User: What surface does this nanobody cover on its target, a HEAT repeats family protein from Rickettsia?

Target: MLVNEEEFKKQPDVINLPEWEKSFYYIINVAHYENYDDAMNCIIKNLNNPEELIQAAALQALGILAYRFSNIKKN

Starting nanobody: QVQLAETGGGLVQPGGARTLSCAASESISNFLAMGWYRQAPGKPRELVAEITKFGRTSYGDSLKGRFTISRDNAANTVNLQMNNLAPEDTALYYCNARRYTTGGRQEYWGQGTQVTVSS

Backbone model:
Amino acid sequence: MLVNEEEFKKQPDVINLPEWEKSFYYIINVAHYENYDDAMNCIIKNLNNPEELIQAAALQALGILAYRFSNIKKN
Amino acid sequence: QVQLAETGGGLVQPGGARTLSCAASESISNFLAMGWYRQAPGKPRELVAEITKFGRTSYGDSLKGRFTISRDNAANTVNLQMNNLAPEDTALYYCNARRYTTGGRQEYWGQGTQVTVSS
Repeated sequence: MLVNEEEFKKQPDVINLPEWEKSFYYIINVAHYENYDDAMNCIIKNLNNPEELIQAAALQALGILAYRFSNIKKN
Repeated sequence: QVQLAETGGGLVQPGGARTLSCAASESISNFLAMGWYRQAPGKPRELVAEITKFGRTSYGDSLKGRFTISRDNAANTVNLQMNNLAPEDTALYYCNARRYTTGGRQEYWGQGTQVTVSS
């Protein structure tokens, strides 16, 4: 179950960021902390977002998720 | 560990121009956004300008189109061109950079460079 985006945006370290960055950070946070299926669904929904910065967030989030759930690690 | 170094501050006459530069200790391409903030005595720190790695720029409302932010990848700097300076532009100007990594959000500040506008 995904964290609520509006509640995320109210957190002390988020509330004063520009609106584009709040949305960016939300997607990154989903990739860091949510289960694979919920995170992947969020990422897929945003890969074709017309806003270039949100597409970039989805792409970076995909990399984070791959790292979290990959067996390929150095040492 | 990232260091940001501001240059270009100093005393300037009203109506004058000045360029501030922010050099980073690593490639500026590593940051999602870099920008300039300022703080005058007794006032909160406020956004002056920012530029993202994709070239999008944003400016503080109080600047009336007098300032331009740009990236110089060859010099590895983010620059602020300030025109038609007025006494209200007197402030300590700080460089800021931020990025997102597997370790989370990272934000860095320079020590600031003073710009003083006086007759």

Reply: It covers a mostly helical patch, where the target's Trp20, Phe24, Tyr25, Ile28 and Leu53 offer aromatic and nonpolar surface beside the acidic Glu21 and Glu52. Numbering runs sequentially along each chain, with no antibody scheme. All structures and binding effects here are computed, not measured.

User: Call the best design so far the parent. Does changing its Arg98 to Asn and Tyr100 to Trp, both in CDR3, retain, exceed or fall short of its predicted binding?

Reply: It is predicted to fall short. In the parent, Arg98 forms a salt bridge with target Glu21. Tyr100 hydrogen-bonds to that glutamate, nestles against Phe24, Tyr25 and Ile28, and makes a backbone hydrogen bond to Gln60. The variant has no reliable pose; either the lost charge or the larger ring could be responsible.

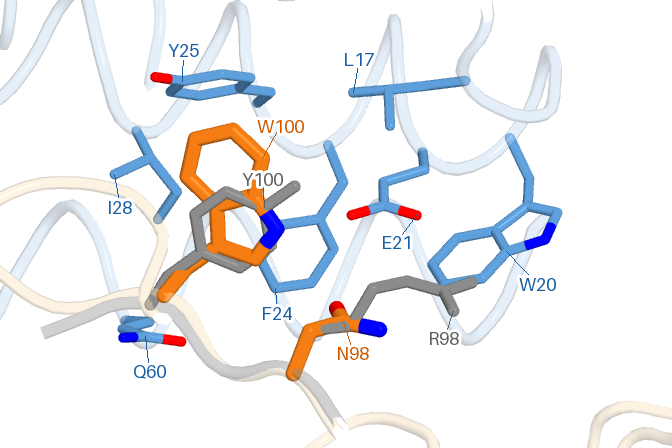
Arg98 to Asn and Tyr100 to Trp on the parent's pose near target Glu21, Phe24 and Tyr25, with old side chains gray, new ones orange and target residues blue. Dashes in these pictures mark polar contacts in a single prediction; the text follows the consensus of the predictions, so the two can differ.

User: Would Thr102 to Ser with Gly103 to Ala be expected to raise or lower binding?

Reply: Neither, most likely. These CDR3 residues only graze the target, Thr102 at His32, Ile64 and Tyr67, and Gly103 at His32. Ser102 still brushes His32 and Ala103 has no lasting contact, so little seems to be at stake.

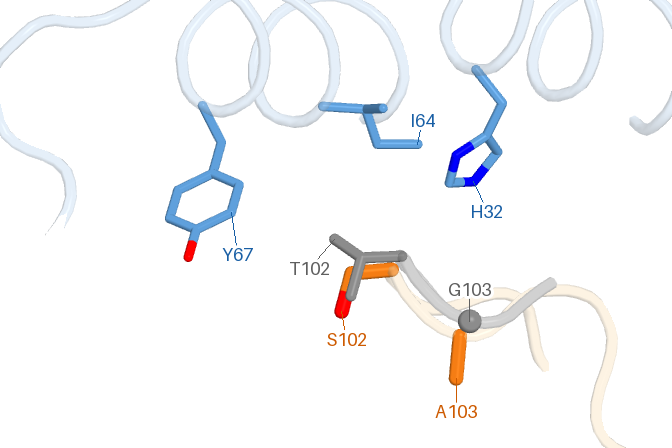
Thr102 to Ser and Gly103 to Ala, with target His32, Ile64 and Tyr67.

User: Is Tyr100 to Leu a gain or a loss?

Reply: A predicted loss, with no dependable placement. Leucine is hydrophobic but lacks the flat ring and hydroxyl that probably suit the target's aromatics and Glu21.

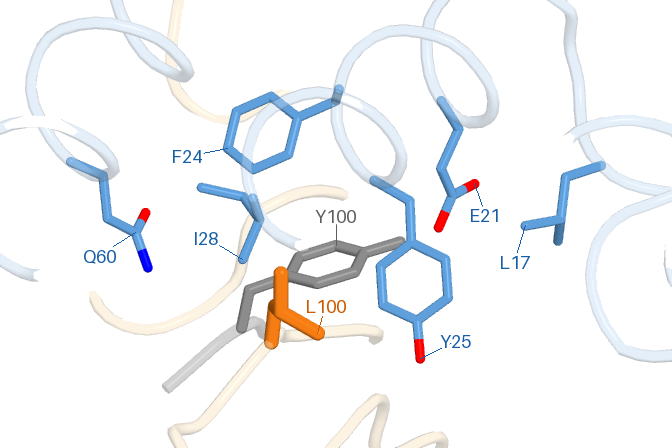
Tyr100 to Leu, with target Glu21, Phe24, Tyr25 and Ile28.

User: How does Tyr100 to Lys compare with the parent?

Reply: It falls short in the prediction, and its pose is uncertain. Lysine could in principle pair with target Glu21, but a flexible, charged chain is presumably a poor replacement for a ring against Phe24 and Ile28.

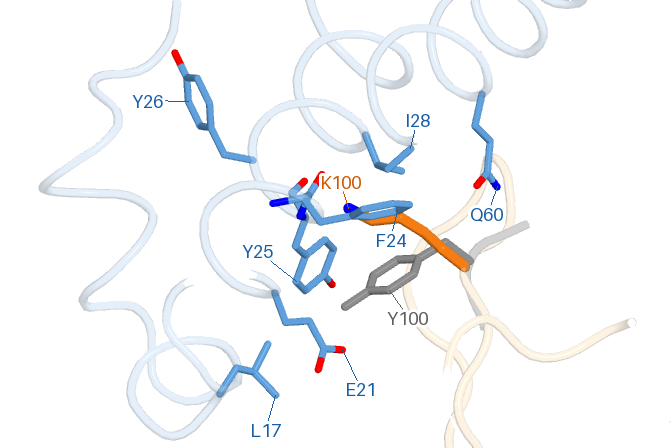
Tyr100 to Lys on the parent's pose, near target Glu21, Phe24 and Ile28.

User: Would Gly103 to Glu with Gly104 to Ala move predicted binding up or down?

Reply: It would likely stay about level. Both CDR3 glycines skim target His32; Glu103 still does, while Ala104 finds no regular partner. This stretch appears peripheral enough to accept side chains.

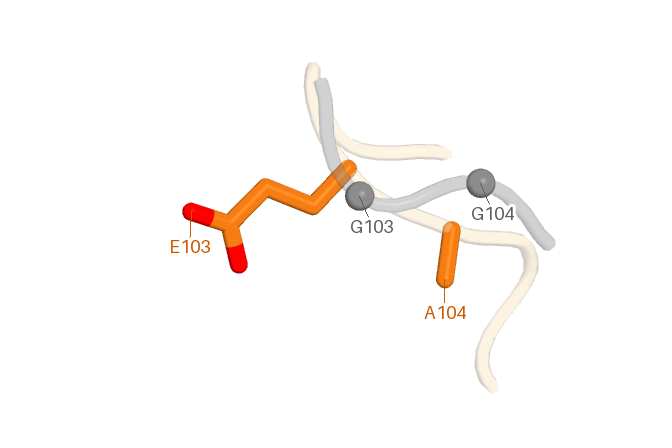
Gly103 to Glu and Gly104 to Ala, with no target residue near enough to draw.

User: Is Thr102 to Leu a gain or a loss?

Reply: A predicted gain, and this variant becomes the parent. Threonine's glancing contacts give way to a leucine resting against target Ile64. The longer, nonpolar side chain probably reaches hydrophobic surface that threonine and serine cannot cover.

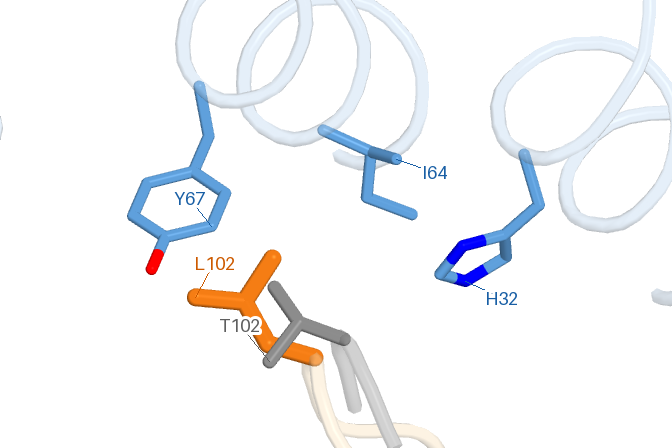
Thr102 to Leu, with target His32, Ile64 and Tyr67.

User: Does Leu102 to Pro with Arg105 to Leu match, exceed or fall short of this parent?

Reply: It is predicted to fall far short. Besides Leu102's contact with target Ile64, it gives up CDR3's Arg105, which lies along Leu17 and Tyr25 and forms a salt bridge with Glu21. No convincing pose emerges. Proline may also distort the loop, but the two effects cannot be separated.

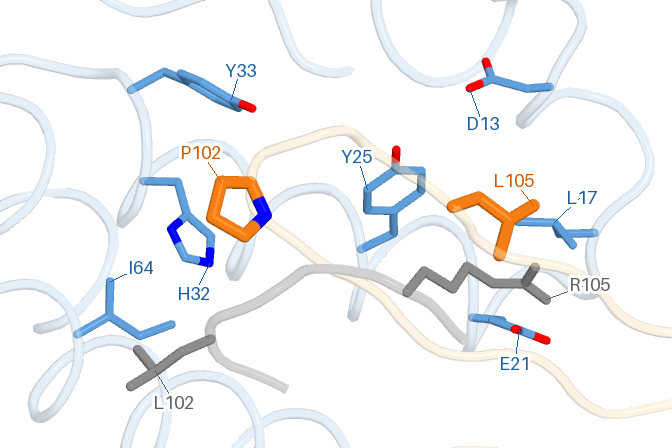
Leu102 to Pro and Arg105 to Leu, with target Leu17, Glu21, Tyr25 and Ile64.

User: Would Leu32 to Tyr, in CDR1, be expected to raise or lower binding?

Reply: Lower it, most likely. Leu32 fits against target Trp20 and Phe24, whereas the tyrosine variant cannot be placed with confidence. A bulky, rigid ring may crowd that spot.

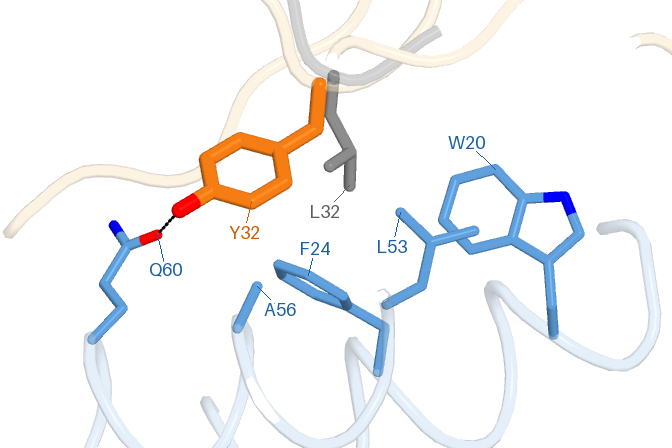
Leu32 to Tyr, with target Trp20 and Phe24.

User: Is Arg105 to Ile a gain or a loss?

Reply: A large predicted loss, with no settled pose. Isoleucine is nonpolar, like the stem of arginine, but is shorter and cannot pair with target Glu21. Since this substitution stands alone, it suggests that arginine's charge, reach or both matter greatly.

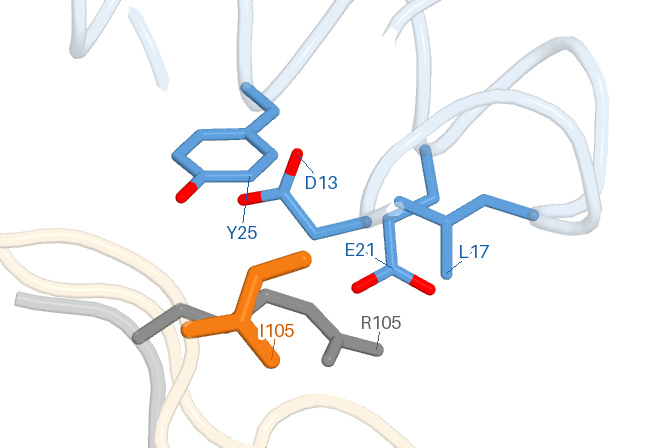
Arg105 to Ile on the parent's pose, near target Leu17, Glu21 and Tyr25.

User: Where does Leu32 to Phe stand against the parent?

Reply: Below it in predicted binding, and the pose is doubtful. Phenylalanine has no hydroxyl yet loses ground as tyrosine does, so the ring's size or shape is the likelier problem beside target Trp20 and Phe24.

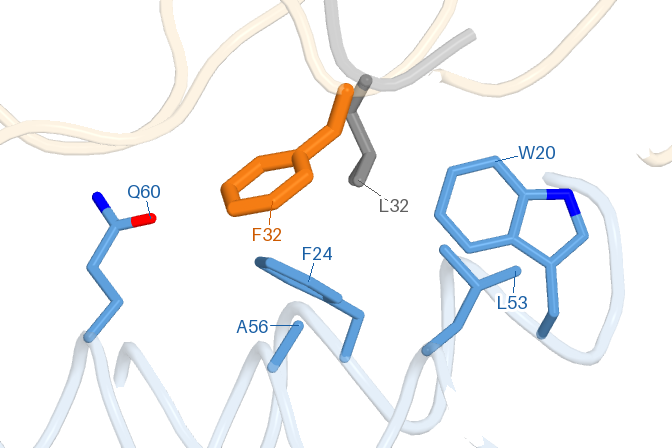
Leu32 to Phe, with target Trp20 and Phe24.

User: Would Arg99 to Leu strengthen or weaken computed binding?

Reply: Neither is expected. Although position 99 sits between interface residues in CDR3, neither side chain holds a contact with the target, which probably explains the tolerance.

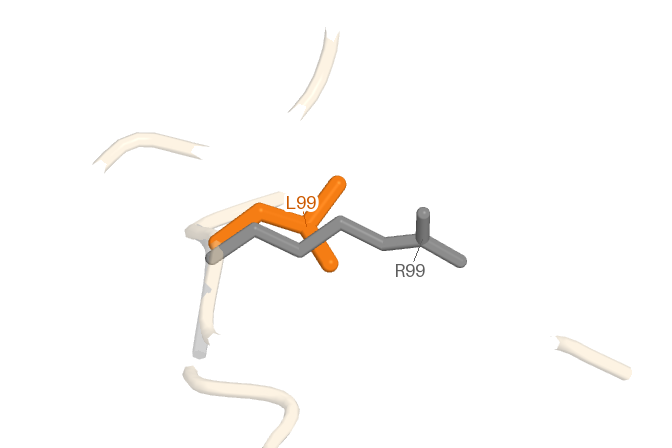
Arg99 to Leu, with no target residue near enough to draw.

User: Is Arg56 to Lys, in CDR2, a gain or a loss?

Reply: A wash in the prediction, so arginine stays. Both form a salt bridge with Glu51 in a target loop, suggesting that either positive side chain serves.

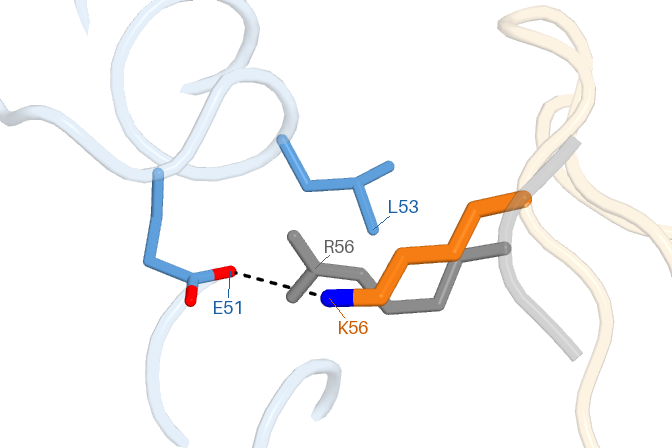
Arg56 to Lys, with target Glu51 and Leu53.

User: Does Thr52 to Val with Phe54 to Asn, both in CDR2, retain, exceed or fall short of the parent's modelled binding?

Reply: It is predicted to exceed it by far, and both substitutions carry forward. Val52 keeps threonine's contacts with target Trp20 and Leu53, with a methyl replacing the hydroxyl. Asn54 trades the ring's contacts with target Glu52, Leu53 and Ala56 for a hydrogen bond to Glu52, and the binder's Arg56 now leans on Leu53. Each side chain plausibly matches its neighbours' polarity better, but neither can be credited alone.

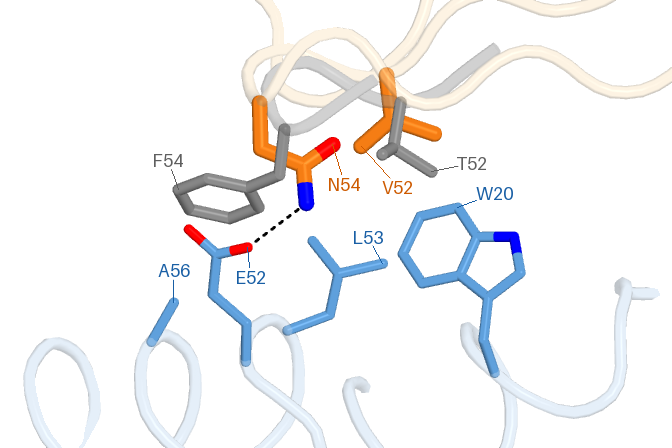
Thr52 to Val and Phe54 to Asn, with target Trp20, Glu52, Leu53 and Ala56.

User: Would Val52 to Leu with Tyr100 to Leu be predicted to raise or lower binding?

Reply: Lower it sharply, by prediction, leaving no trustworthy pose. Leu100 is already unfavorable alone, so whether Leu52 also crowds target Trp20 and Leu53 remains open.

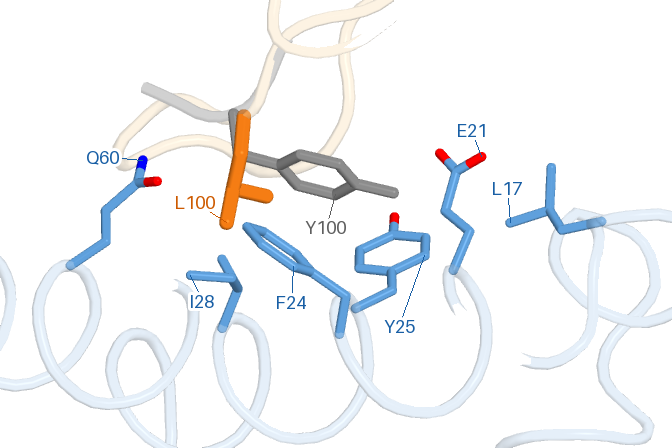
The Tyr100 to Leu substitution on the parent's pose, near target Glu21, Phe24 and Tyr25.

User: Is Tyr100 to Arg with Leu102 to Phe a gain or a loss?

Reply: A large computed loss, with the placement unresolved. It replaces both the tyrosine and a leucine that, in this parent, touches target Ile64 and Tyr67. Losing the tyrosine could explain much of it, so Phe102 cannot be judged separately.

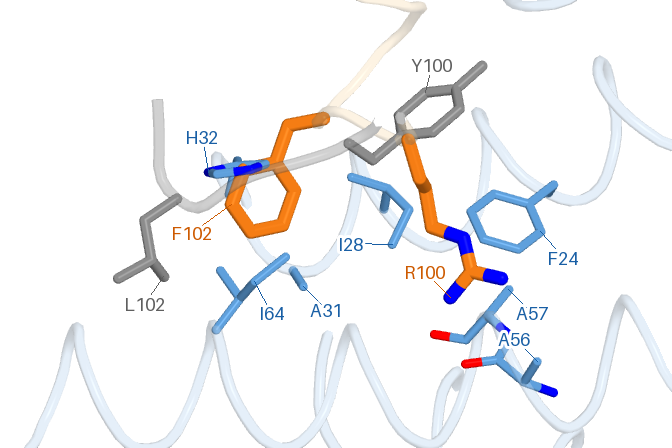
Tyr100 to Arg and Leu102 to Phe on the parent's pose, near target Phe24, Ile28, His32 and Ile64.

User: How does Tyr100 to Glu with Arg105 to Ile measure up?

Reply: Predicted binding falls far short, and no clear pose forms. Target Glu21 loses its hydrogen bond from the tyrosine and its salt bridge from Arg105, and may be repelled by the new glutamate. Ile105 is very costly even alone.

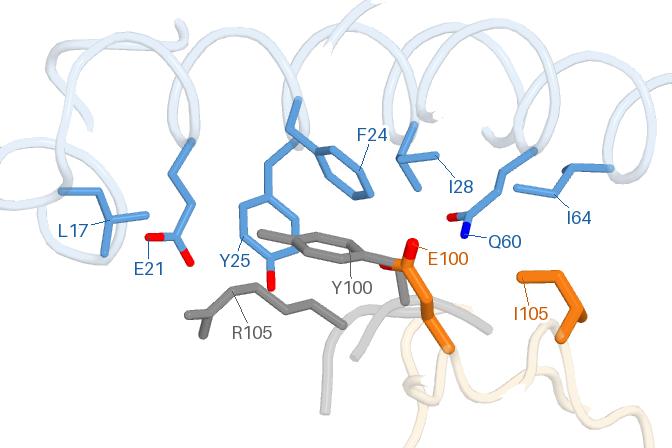
Tyr100 to Glu and Arg105 to Ile, with target Leu17, Glu21 and Tyr25.

User: Would Leu32 to Asn with Tyr100 to Met raise or lower predicted binding?

Reply: It is expected to lower it greatly, with no credible pose. Both original residues touch target Phe24. Asparagine brings polarity to a nonpolar spot and methionine lacks the ring and hydroxyl, so either could contribute.

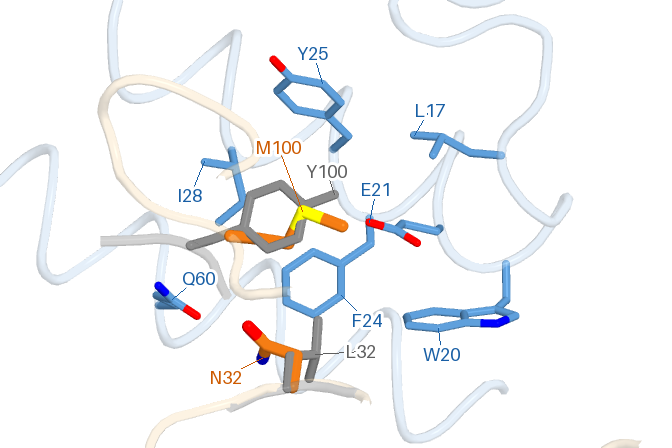
Leu32 to Asn and Tyr100 to Met on the parent's pose, near target Trp20, Glu21 and Phe24.

User: Is Glu50 to Asp, in CDR2, a gain or a loss?

Reply: A predicted gain, and it is kept. Asp50 preserves the hydrogen bond to target Trp20 and also touches Pro18. In the binder's framework, Leu47 now meets Pro18, and Tyr37 lies against target Asn16 and hydrogen-bonds to its backbone. The shorter side chain may let that target loop approach. This apparently outweighs losing Asn54's hydrogen bond, Leu102's contact with Tyr67 and Arg98's packing against Glu21, though that salt bridge persists.

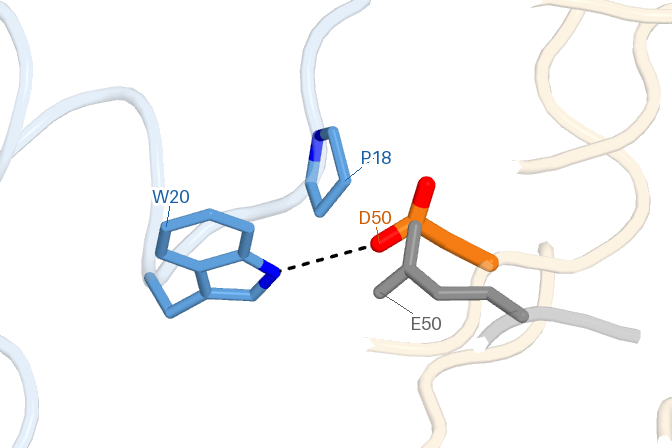
Glu50 to Asp, with target Pro18 and Trp20.

User: Which design is best overall?

Reply: The one combining Glu50 to Asp, Thr52 to Val, Phe54 to Asn and Thr102 to Leu. It is predicted to bind far better than the start, with a confidently modelled interface.

Final nanobody: QVQLAETGGGLVQPGGARTLSCAASESISNFLAMGWYRQAPGKPRELVADIVKNGRTSYGDSLKGRFTISRDNAANTVNLQMNNLAPEDTALYYCNARRYTLGGRQEYWGQGTQVTVSS

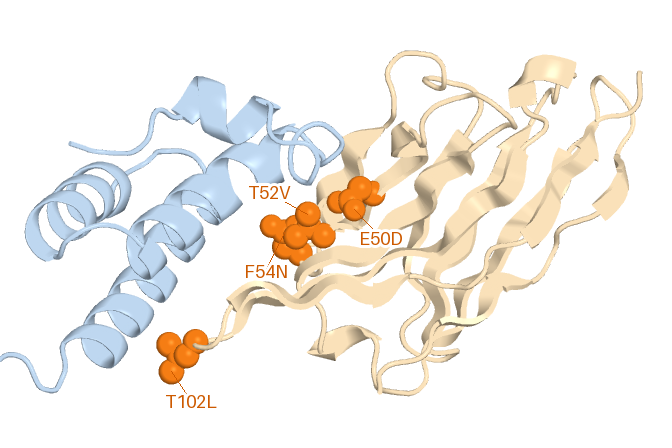
The final complex, with the target pale blue, the binder pale orange and side chains that differ from the start as orange spheres.

User: What does this target want from a binder?

Reply: The predictions favor surrounding target Glu21 with the binder's Arg98, Tyr100 and Arg105, with the tyrosine ring also covering Phe24, Tyr25 and Ile28. Around target Trp20 they favor compact nonpolar residues, Leu32, Ala33 and Val52, plus the short hydrogen-bond acceptor Asp50, which accompanies framework contacts with the Asn16 to Pro18 loop. Binder Asn54 is favored together with Val52, though its own role is uncertain. Leucine at 102 suits target Ile64, and arginine or lysine at 56 suits Glu51.

Binder positions 99, 103 and 104 tolerate the substitutions tried. The predictions argue against replacing Tyr100, putting an aromatic ring at 32, or exchanging Arg105 for a short hydrophobic side chain.